The target, a PIN domain-containing protein: MTAPLLDTNILFYAFTNDARAAKAQKLLSEPFILSVQALNEFANVAPRKLRMSWPEVRSAIEDVSGLAVAIQPIDRECNLQALNLVERFNFSFYDALMIAAALLAGSKHVFSEDMQHELIVDGRMTILNPFTGMSG
The starting binder, a 68-residue minibinder: EISKAEKILKQFWGLIEDVKKKTKDEKLLEKWVDLLEAMLKVLLRRAADDDDDYDIDDFFDDDDDDDD

Backbone model:
Amino acid sequence: MTAPLLDTNILFYAFTNDARAAKAQKLLSEPFILSVQALNEFANVAPRKLRMSWPEVRSAIEDVSGLAVAIQPIDRECNLQALNLVERFNFSFYDALMIAAALLAGSKHVFSEDMQHELIVDGRMTILNPFTGMSG
Amino acid sequence: EISKAEKILKQFWGLIEDVKKKTKDEKLLEKWVDLLEAMLKVLLRRAADDDDDYDIDDFFDDDDDDDD
């Protein structure tokens, strides 16, 4: 029922020929949620890293947003929950903000390469690295 | 080279077929094909420019502090 929230690097890998791209593309072909933070991070680096023009970035963001089950906004409540998370977990603040967005969206899973694989948050959400065994 | 472009197109055709097996929602499939088209444009441009030397691991780790 509840779709996973995907971290930003999954979106990026889907636009590359990296070994992780195939898995990233598959995750995007199934139900998913994104934080607006992921969209912002993509827009920040895609022009230089993927050599995308601003119209291309706009089009890609519109396309992925139309596929997502939900795009979770970043509001003051999300900010507050992230602040609570960094007091309880060894997250960077921006990772905590992504996790807060996932909790507010009701996701039971966050797929992220950079966070602790199999960490359980609040007894109801699990962080998973979908690339385990691939990064080598 | 033609073989890089052909490989990318073959991969994307496979992804389209996989999604067609999973869903009968034509509107959802159409949206996903639009996203694939966006990805394809980026990948084919890079293949045509012979830009295979990008290290994707540098994507997130090395350039967070790039000049504004």

The binding site is a patch of helices with a few loop residues at its edge. Its greasy surface comes from target residues such as A14, F15, A60, V64 and L67. Around these lie charged groups: acidic E30, E56 and D63, and basic K26 and R51. The binder lays two helices across the patch, followed by a long, mostly acidic tail. On its second helix, W32 lies against target S29 and L67, M39 and V42 meet target F15, and R45 pairs with target E56. On its first helix, K22 pairs with target E30. Everything here, structures and outcomes alike, comes from a prediction model rather than an experiment, and real binding may differ.

The first mutant is L15->V/A38->R, one change on each binder helix. It is predicted to improve binding greatly, and both changes are carried forward. L15 sat against target Q25; V15 rests on target A22 and K26. A38 touched only target A60, while R38 covers S59 and A60 and forms a salt bridge with D63. A positive charge facing an acid is a likely part of the gain, though the pair was not separated.

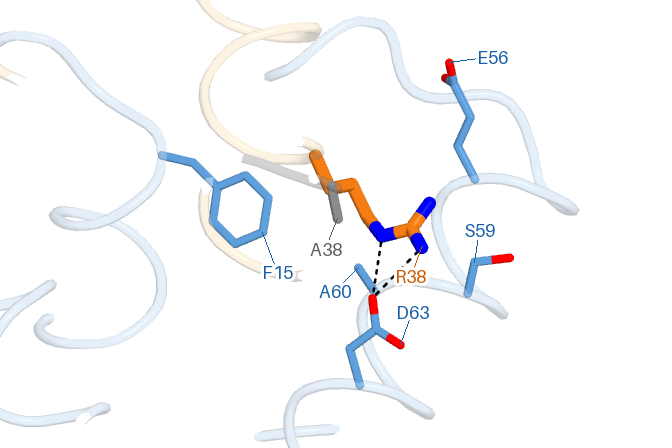
A38->R near target F15, E56, S59, A60 and D63, with the old side chain gray, the new one orange and the target's residues blue. These views use one predicted model apiece and draw its polar contacts as dashes; a bond that most other predictions lack is treated as absent in the text.

Next comes L35->Y/L36->F/L43->F/F59->Q. This mutant is predicted to impair binding severely, so the working design keeps its leucines and F59. There, L35 nestles against target D63, V64 and L67, L43 against T16 and N17, and F59 against K49 and L50; L36 only grazes Q25. With all four changed, the model settles on no trustworthy placement. Three larger aromatic rings may crowd a close-fitting surface, but the four changes cannot be told apart.

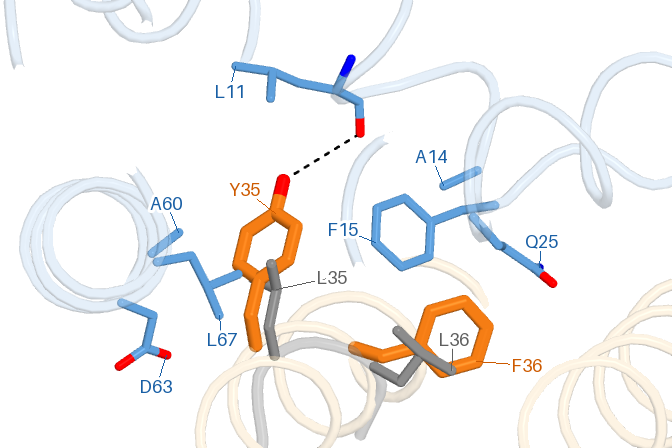
L35->Y/L36->F near target F15, Q25, A60, D63 and L67.

F12->E/K31->T alters one residue on each binder helix. It is predicted to impair binding severely and is dropped. Binder F12 lies over target Q25, and K31 runs along target L67. Neither replacement has a reliable modelled position. Glutamate is charged where phenylalanine was greasy, and threonine is much shorter than lysine, so both contacts are probably weakened, in shares that remain unknown.

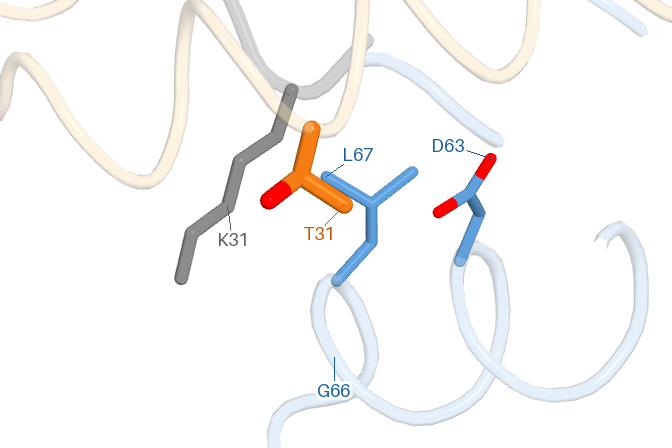
K31->T near target D63, G66 and L67.

In M39->Y/R45->E, both changes fall on the second helix. The mutant is predicted to impair binding by a wide margin, and the working design stands. M39 fills a spot beside target A14 and F15. R45 hydrogen-bonds to the backbone of target R51 and forms a salt bridge with E56. The model finds no dependable pose for the mutant. A glutamate facing E56 would set like charges against each other, a plausible cause of trouble, though M39->Y may contribute too.

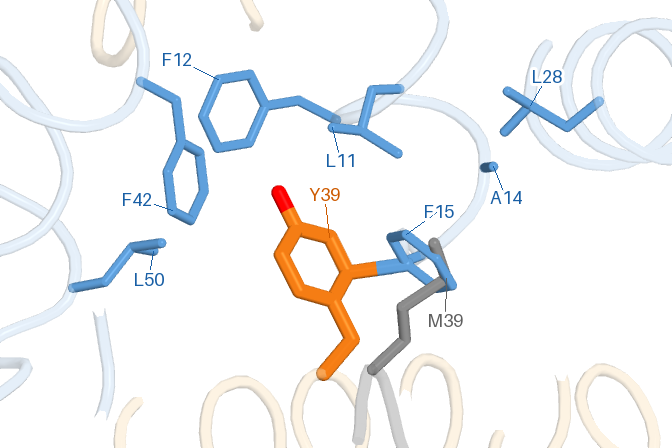
M39->Y near target A14, F15, L28 and L50.

R38->T/K41->N revisits the arginine gained earlier. Binding is predicted to be severely impaired, so R38 and K41 stay. T38 still meets target S59 and A60 and swaps the salt bridge with D63 for a hydrogen bond. K41 made only slight contact with target E56, and N41 makes none that lasts. The binder also moves on the surface, and W32 loses touch with Q25. Threonine's shorter reach may matter, but the contacts alone do not account for so large a drop.

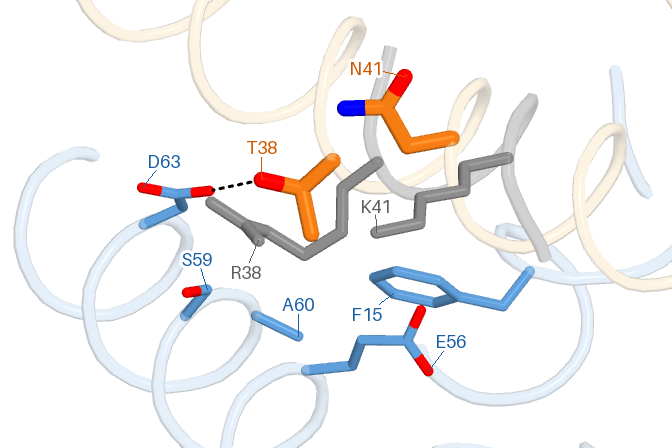
R38->T/K41->N near target F15, E56, S59, A60 and D63.

A single change follows: L43->A. It is predicted to improve binding, and the working design takes it on. L43 touched target T16 and N17; A43 reaches only T16. Other binder residues take up new contacts, I8 with N17, Q11 with A22 and R38 with F15, while V19 leaves K26 and W32 leaves Q25. Since nothing else was altered, the gain belongs to this change. The smaller side chain perhaps lets its neighbors settle better.

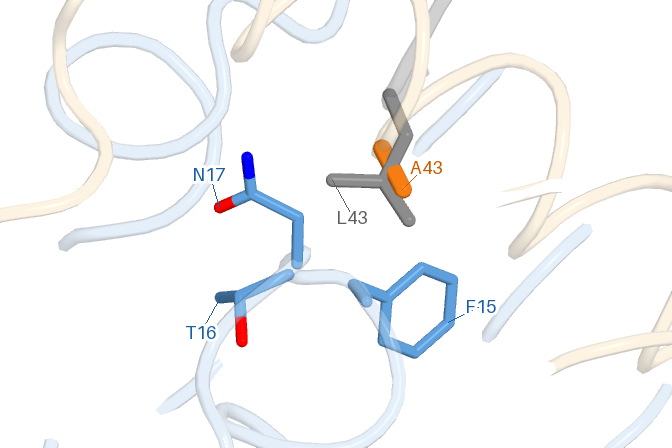
L43->A near target F15, T16 and N17.

D64->L puts a greasy residue into the acidic tail. Predicted binding is essentially unchanged, and the working design keeps D64. Neither side chain holds a steady contact with the target, which fits the flat result: this part of the tail appears to lie away from the interface.

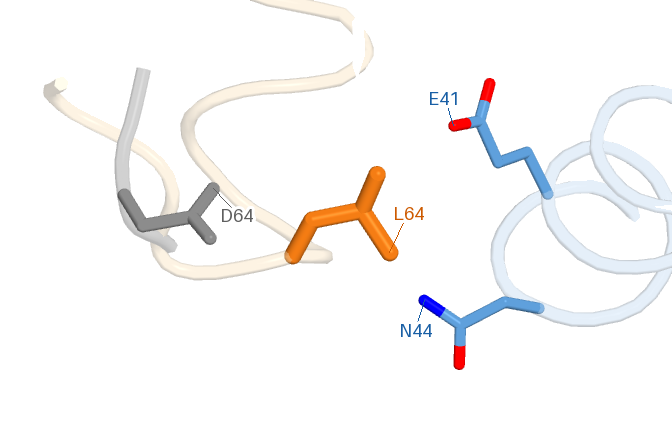
D64->L near target E41 and N44, with the old binder laid onto the new pose.

D18->A/R46->V removes a charge from each helix. The mutant is predicted to bind about as well as before, and neither change is kept. D18 forms a salt bridge with target K26, which A18 can only brush. R46 hydrogen-bonds to the backbone of target K49 and lies against L50; V46 keeps only L50. The loss of both polar links has no visible cost here, though opposing effects could be hidden in the pair.

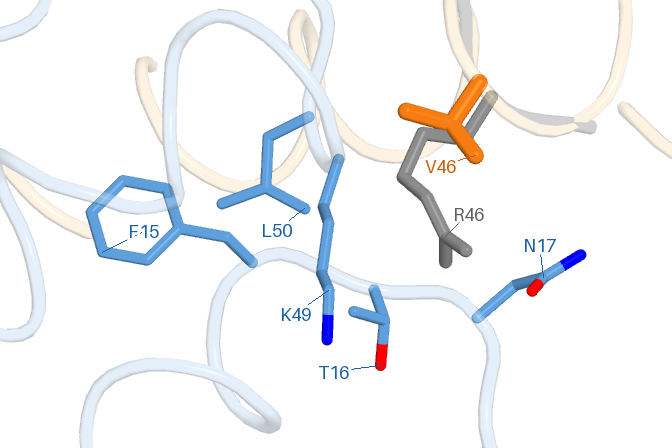
R46->V near target F15, T16, N17, K49 and L50.

With R45->K/D51->M, the second helix changes at two points close to target R51. No real difference in binding is predicted, and the working design is retained. K45 keeps both the hydrogen bond to the backbone of R51 and the salt bridge with E56, so the positive charge seems to be what counts there. D51 had paired with R51 by charge; M51 simply rests against it. That exchange appears to be tolerated.

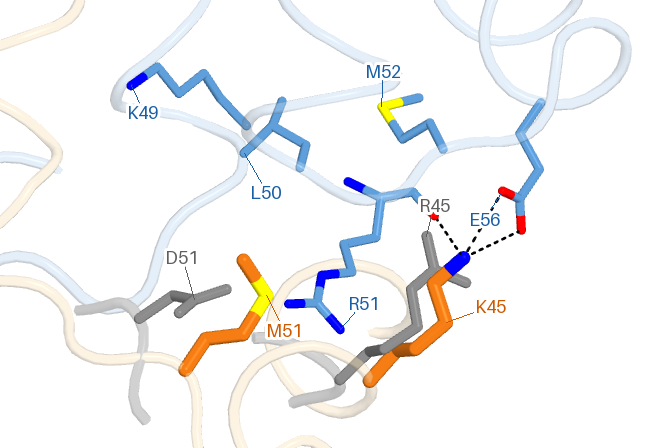
R45->K/D51->M near target K49, L50, R51, M52 and E56.

K31->R/D49->S/D65->E/D67->E combines two helix changes with two in the tail. Predicted binding stays level, so none is carried forward. K31 lay along target L67, while R31 moves to G66 and hydrogen-bonds to its backbone. Position 49 makes only faint contact with target R51 before and after, and the tail positions make no steady contact at all. Arginine, long and positive like lysine, seems an acceptable stand-in at 31.

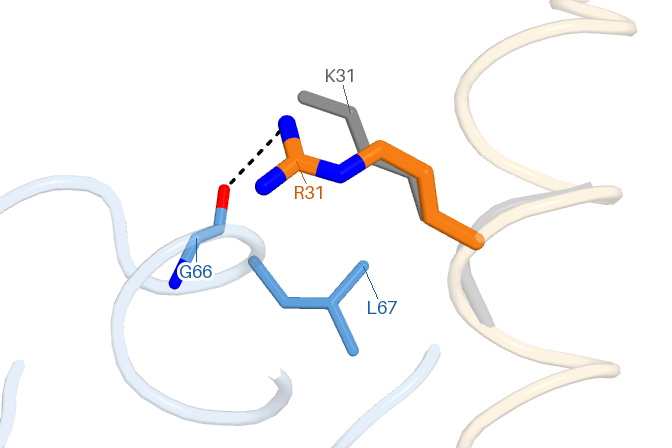
K31->R near target G66 and L67.

I56->V trims a loop residue slightly. It is predicted to leave binding about where it was, and I56 stays. The isoleucine sits against target F12; the valine touches both F12 and Y13, and binder F59 also comes to rest on target F12. Both side chains are greasy and similar in size, so a small effect is unsurprising.

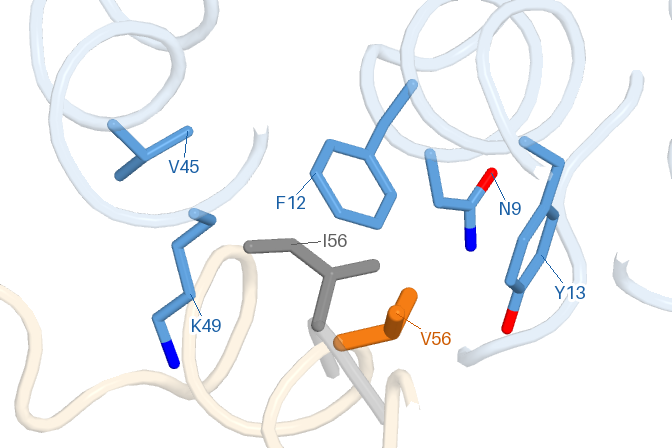
I56->V near target N9, F12, Y13, V45 and K49.

The same loop is altered again in I56->W/F59->Y. Again, no meaningful change in binding is predicted, and the working design is unaltered. W56 leaves target F12 and just skims R20. Y59, in contrast, lies against F12 and K49, where F59 had only a faint touch of K49. One aromatic contact may be making up for the other, although the pair leaves this open.

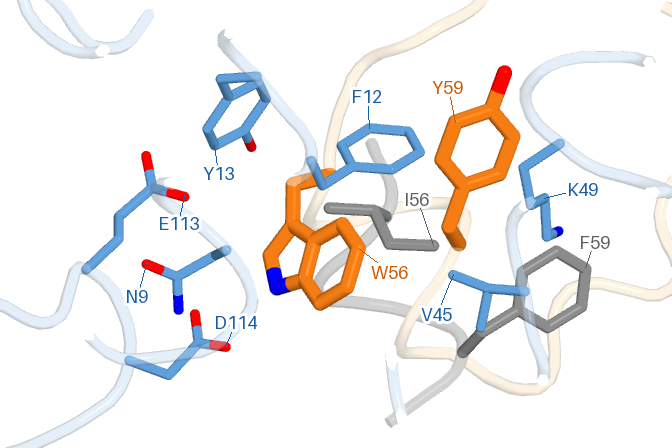
I56->W/F59->Y near target F12, Y13, V45, K49 and E113.

R38->Q/D57->E/F60->M/D65->S tests position 38 along with three tail residues. Binding is predicted to hold steady, and R38 remains in the working design. Q38 gives up the salt bridge with target D63 and the contact with F15, but hydrogen-bonds to S59, D63 and the backbone of A60. M60 adds slight contacts at Y13, E113 and D114, and positions 57 and 65 stay clear of the target. A long polar side chain may thus serve at 38 without a charge.

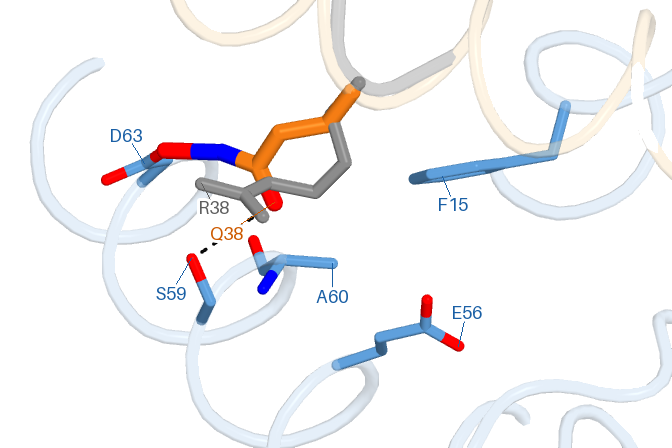
R38->Q near target F15, E56, S59, A60 and D63.

D18->E/W32->R changes one residue on each helix. The mutant is predicted to improve binding, and both changes join the working design. E18 keeps the salt bridge with target K26. W32 spread over target L28, S29 and L67 and hydrogen-bonded to the backbone of Q25; R32 keeps S29 and L67 and hydrogen-bonds to the backbone of S29. Elsewhere, K22 regains its salt bridge with E30. Arginine can combine greasy and polar contacts, which may suit this mixed spot, but the gain cannot be assigned to either change.

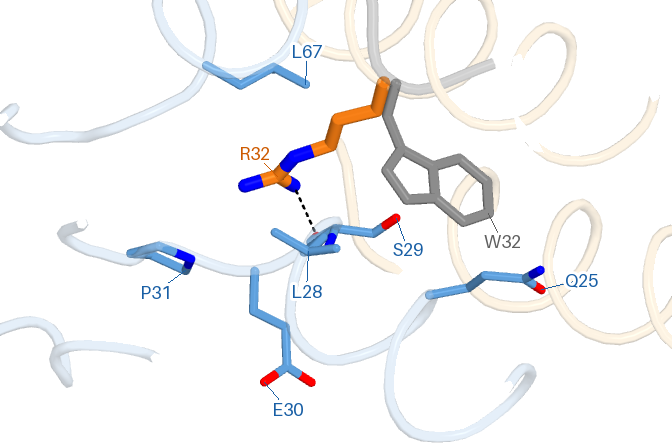
W32->R near target Q25, L28, S29, E30 and L67.

I56->Y returns to the loop on its own. Binding is predicted to be neither better nor worse to any real degree, and I56 is kept. The isoleucine touched target Y13, whereas the tyrosine has no steady contact with the target, and binder V42 loses L50. Losing these contacts at so little predicted cost suggests that position 56 adds little.

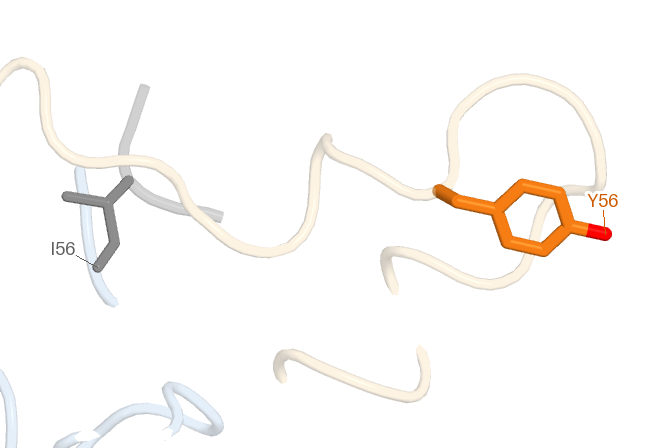
I56->Y, with the old binder laid onto the new pose and no target residue close enough to be drawn.

Four changes arrive together in Q11->S/D34->R/R46->Q/D68->N. The mutant is predicted to improve binding, and all four are carried forward. D34 stood near target D63, acid beside acid; R34 forms a salt bridge with it. S11 has less contact with A22 than Q11 had, Q46 keeps L50 but not T16 or the backbone of K49, and N68 stays off the target. The binder also resettles slightly, losing a few contacts. Replacing like charges with opposite ones is the clearest likely benefit, though it was not tested alone.

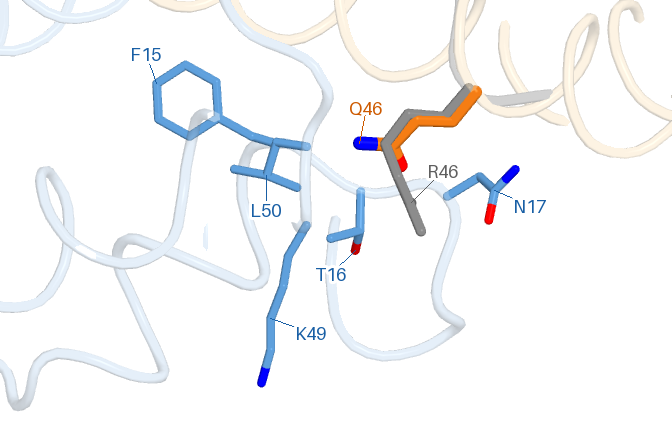
R46->Q near target F15, T16, N17, K49 and L50.

V15->Y/R32->Q/R34->E/D50->E touches three positions altered earlier. It is predicted to impair binding severely, and the working design holds. E34 puts an acid back beside target D63, where R34 had a salt bridge. Y15 loses A22 but hydrogen-bonds to the backbone of K26. Q32 keeps its hydrogen bond to the backbone of S29, and position 50 hardly changes. E18 also loses K26. Renewed repulsion at D63 is a likely contributor, but the other changes may share the blame.

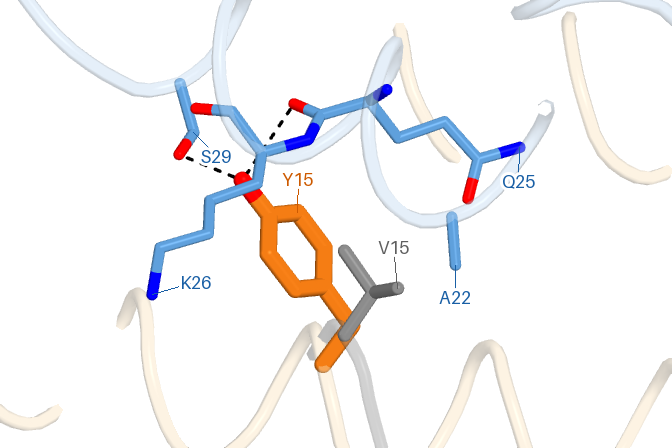
V15->Y near target A22, Q25, K26 and S29.

A47->I adds bulk to the second helix. Predicted binding does not move appreciably, and A47 stays. Both side chains make only marginal contact with target N17. The extra greasy surface evidently finds little to cover, which is consistent with the flat result.

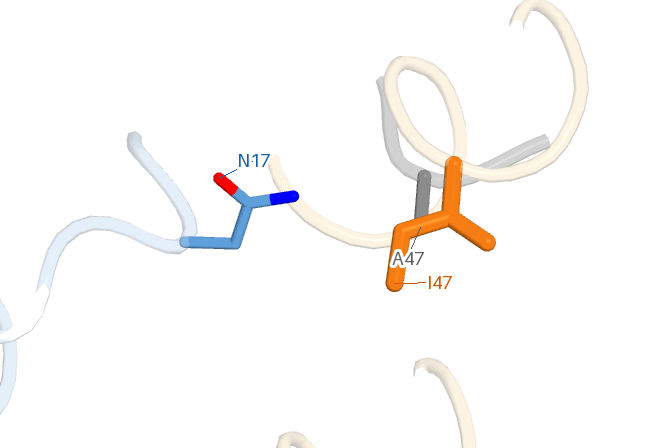
A47->I near target N17.

V19->L/K22->R makes two conservative-looking changes on the first helix. The mutant is predicted to impair binding, and neither change is kept. V19 rests against target S29, but L19 only just reaches it. R22 preserves the salt bridge with E30 and adds contact along it. The larger leucine may fit less well, but the pair gives no proof, and the contacts explain the loss only in part.

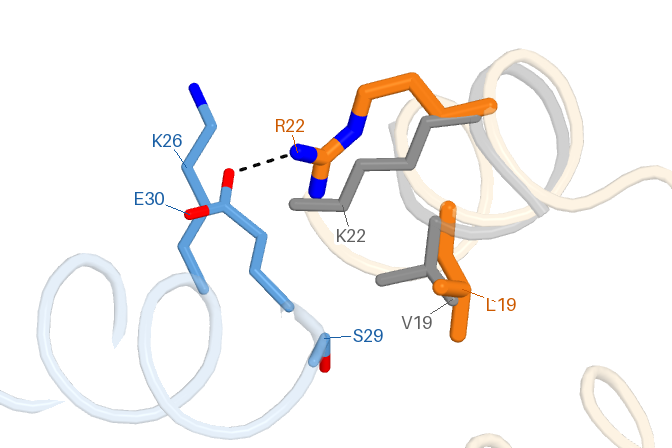
V19->L/K22->R near target K26, S29 and E30.

The best design overall is therefore the working design as it stood after Q11->S/D34->R/R46->Q/D68->N: EISKAEKILKSFWGVIEEVKKKTKDEKLLEKRVRLLERMLKVALRQAADDDDDYDIDDFFDDDDDDDN

It carries nine changes from the start: Q11->S, L15->V, D18->E, W32->R, D34->R, A38->R, L43->A, R46->Q and D68->N. Its predicted binding is far better than that of the starting design.

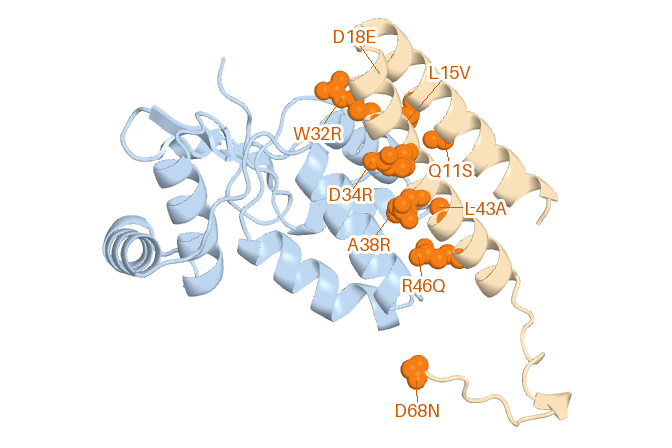
The whole final complex, with the target pale blue, the binder pale orange and the side chains that differ from the start shown as orange spheres.

What does this target want from a binder? The predictions favor a second helix that matches greasy to greasy and charge to opposite charge. Leucine at 35 against target D63, V64 and L67, and methionine at 39 against A14 and F15, are the safe choices, since the mutants that replaced them with aromatics did badly, though always alongside other changes. At 43, small is better: alanine outdoes leucine, and this is the one gain tied to a single change.

The acids on the target call for basic or long polar partners. Position 45 should stay positive to face E56, with arginine and lysine both acceptable. Position 34 favors arginine over an acid beside D63, a consistent pattern that was never isolated. At 38, arginine and glutamine both hold up, while threonine appeared in a much weaker mutant. Position 32 does well with arginine, which can meet S29 and L67 together, and 31 does well with lysine or arginine.

On the first helix, valine at 15 and 19 and lysine at 22 are the choices to keep, with an acid at 18 as a reasonable but apparently optional partner for K26. F12 also looks worth leaving alone.

The things to avoid are acids facing E56 or D63, and added bulk where the helices already sit close to the target. The loop and tail matter less: position 56 accepts several greasy or aromatic residues, and the tail changes tried make little visible difference. Contact lists have limits too, since some mutants lose contacts at no predicted cost, and others fall further than their contacts can explain.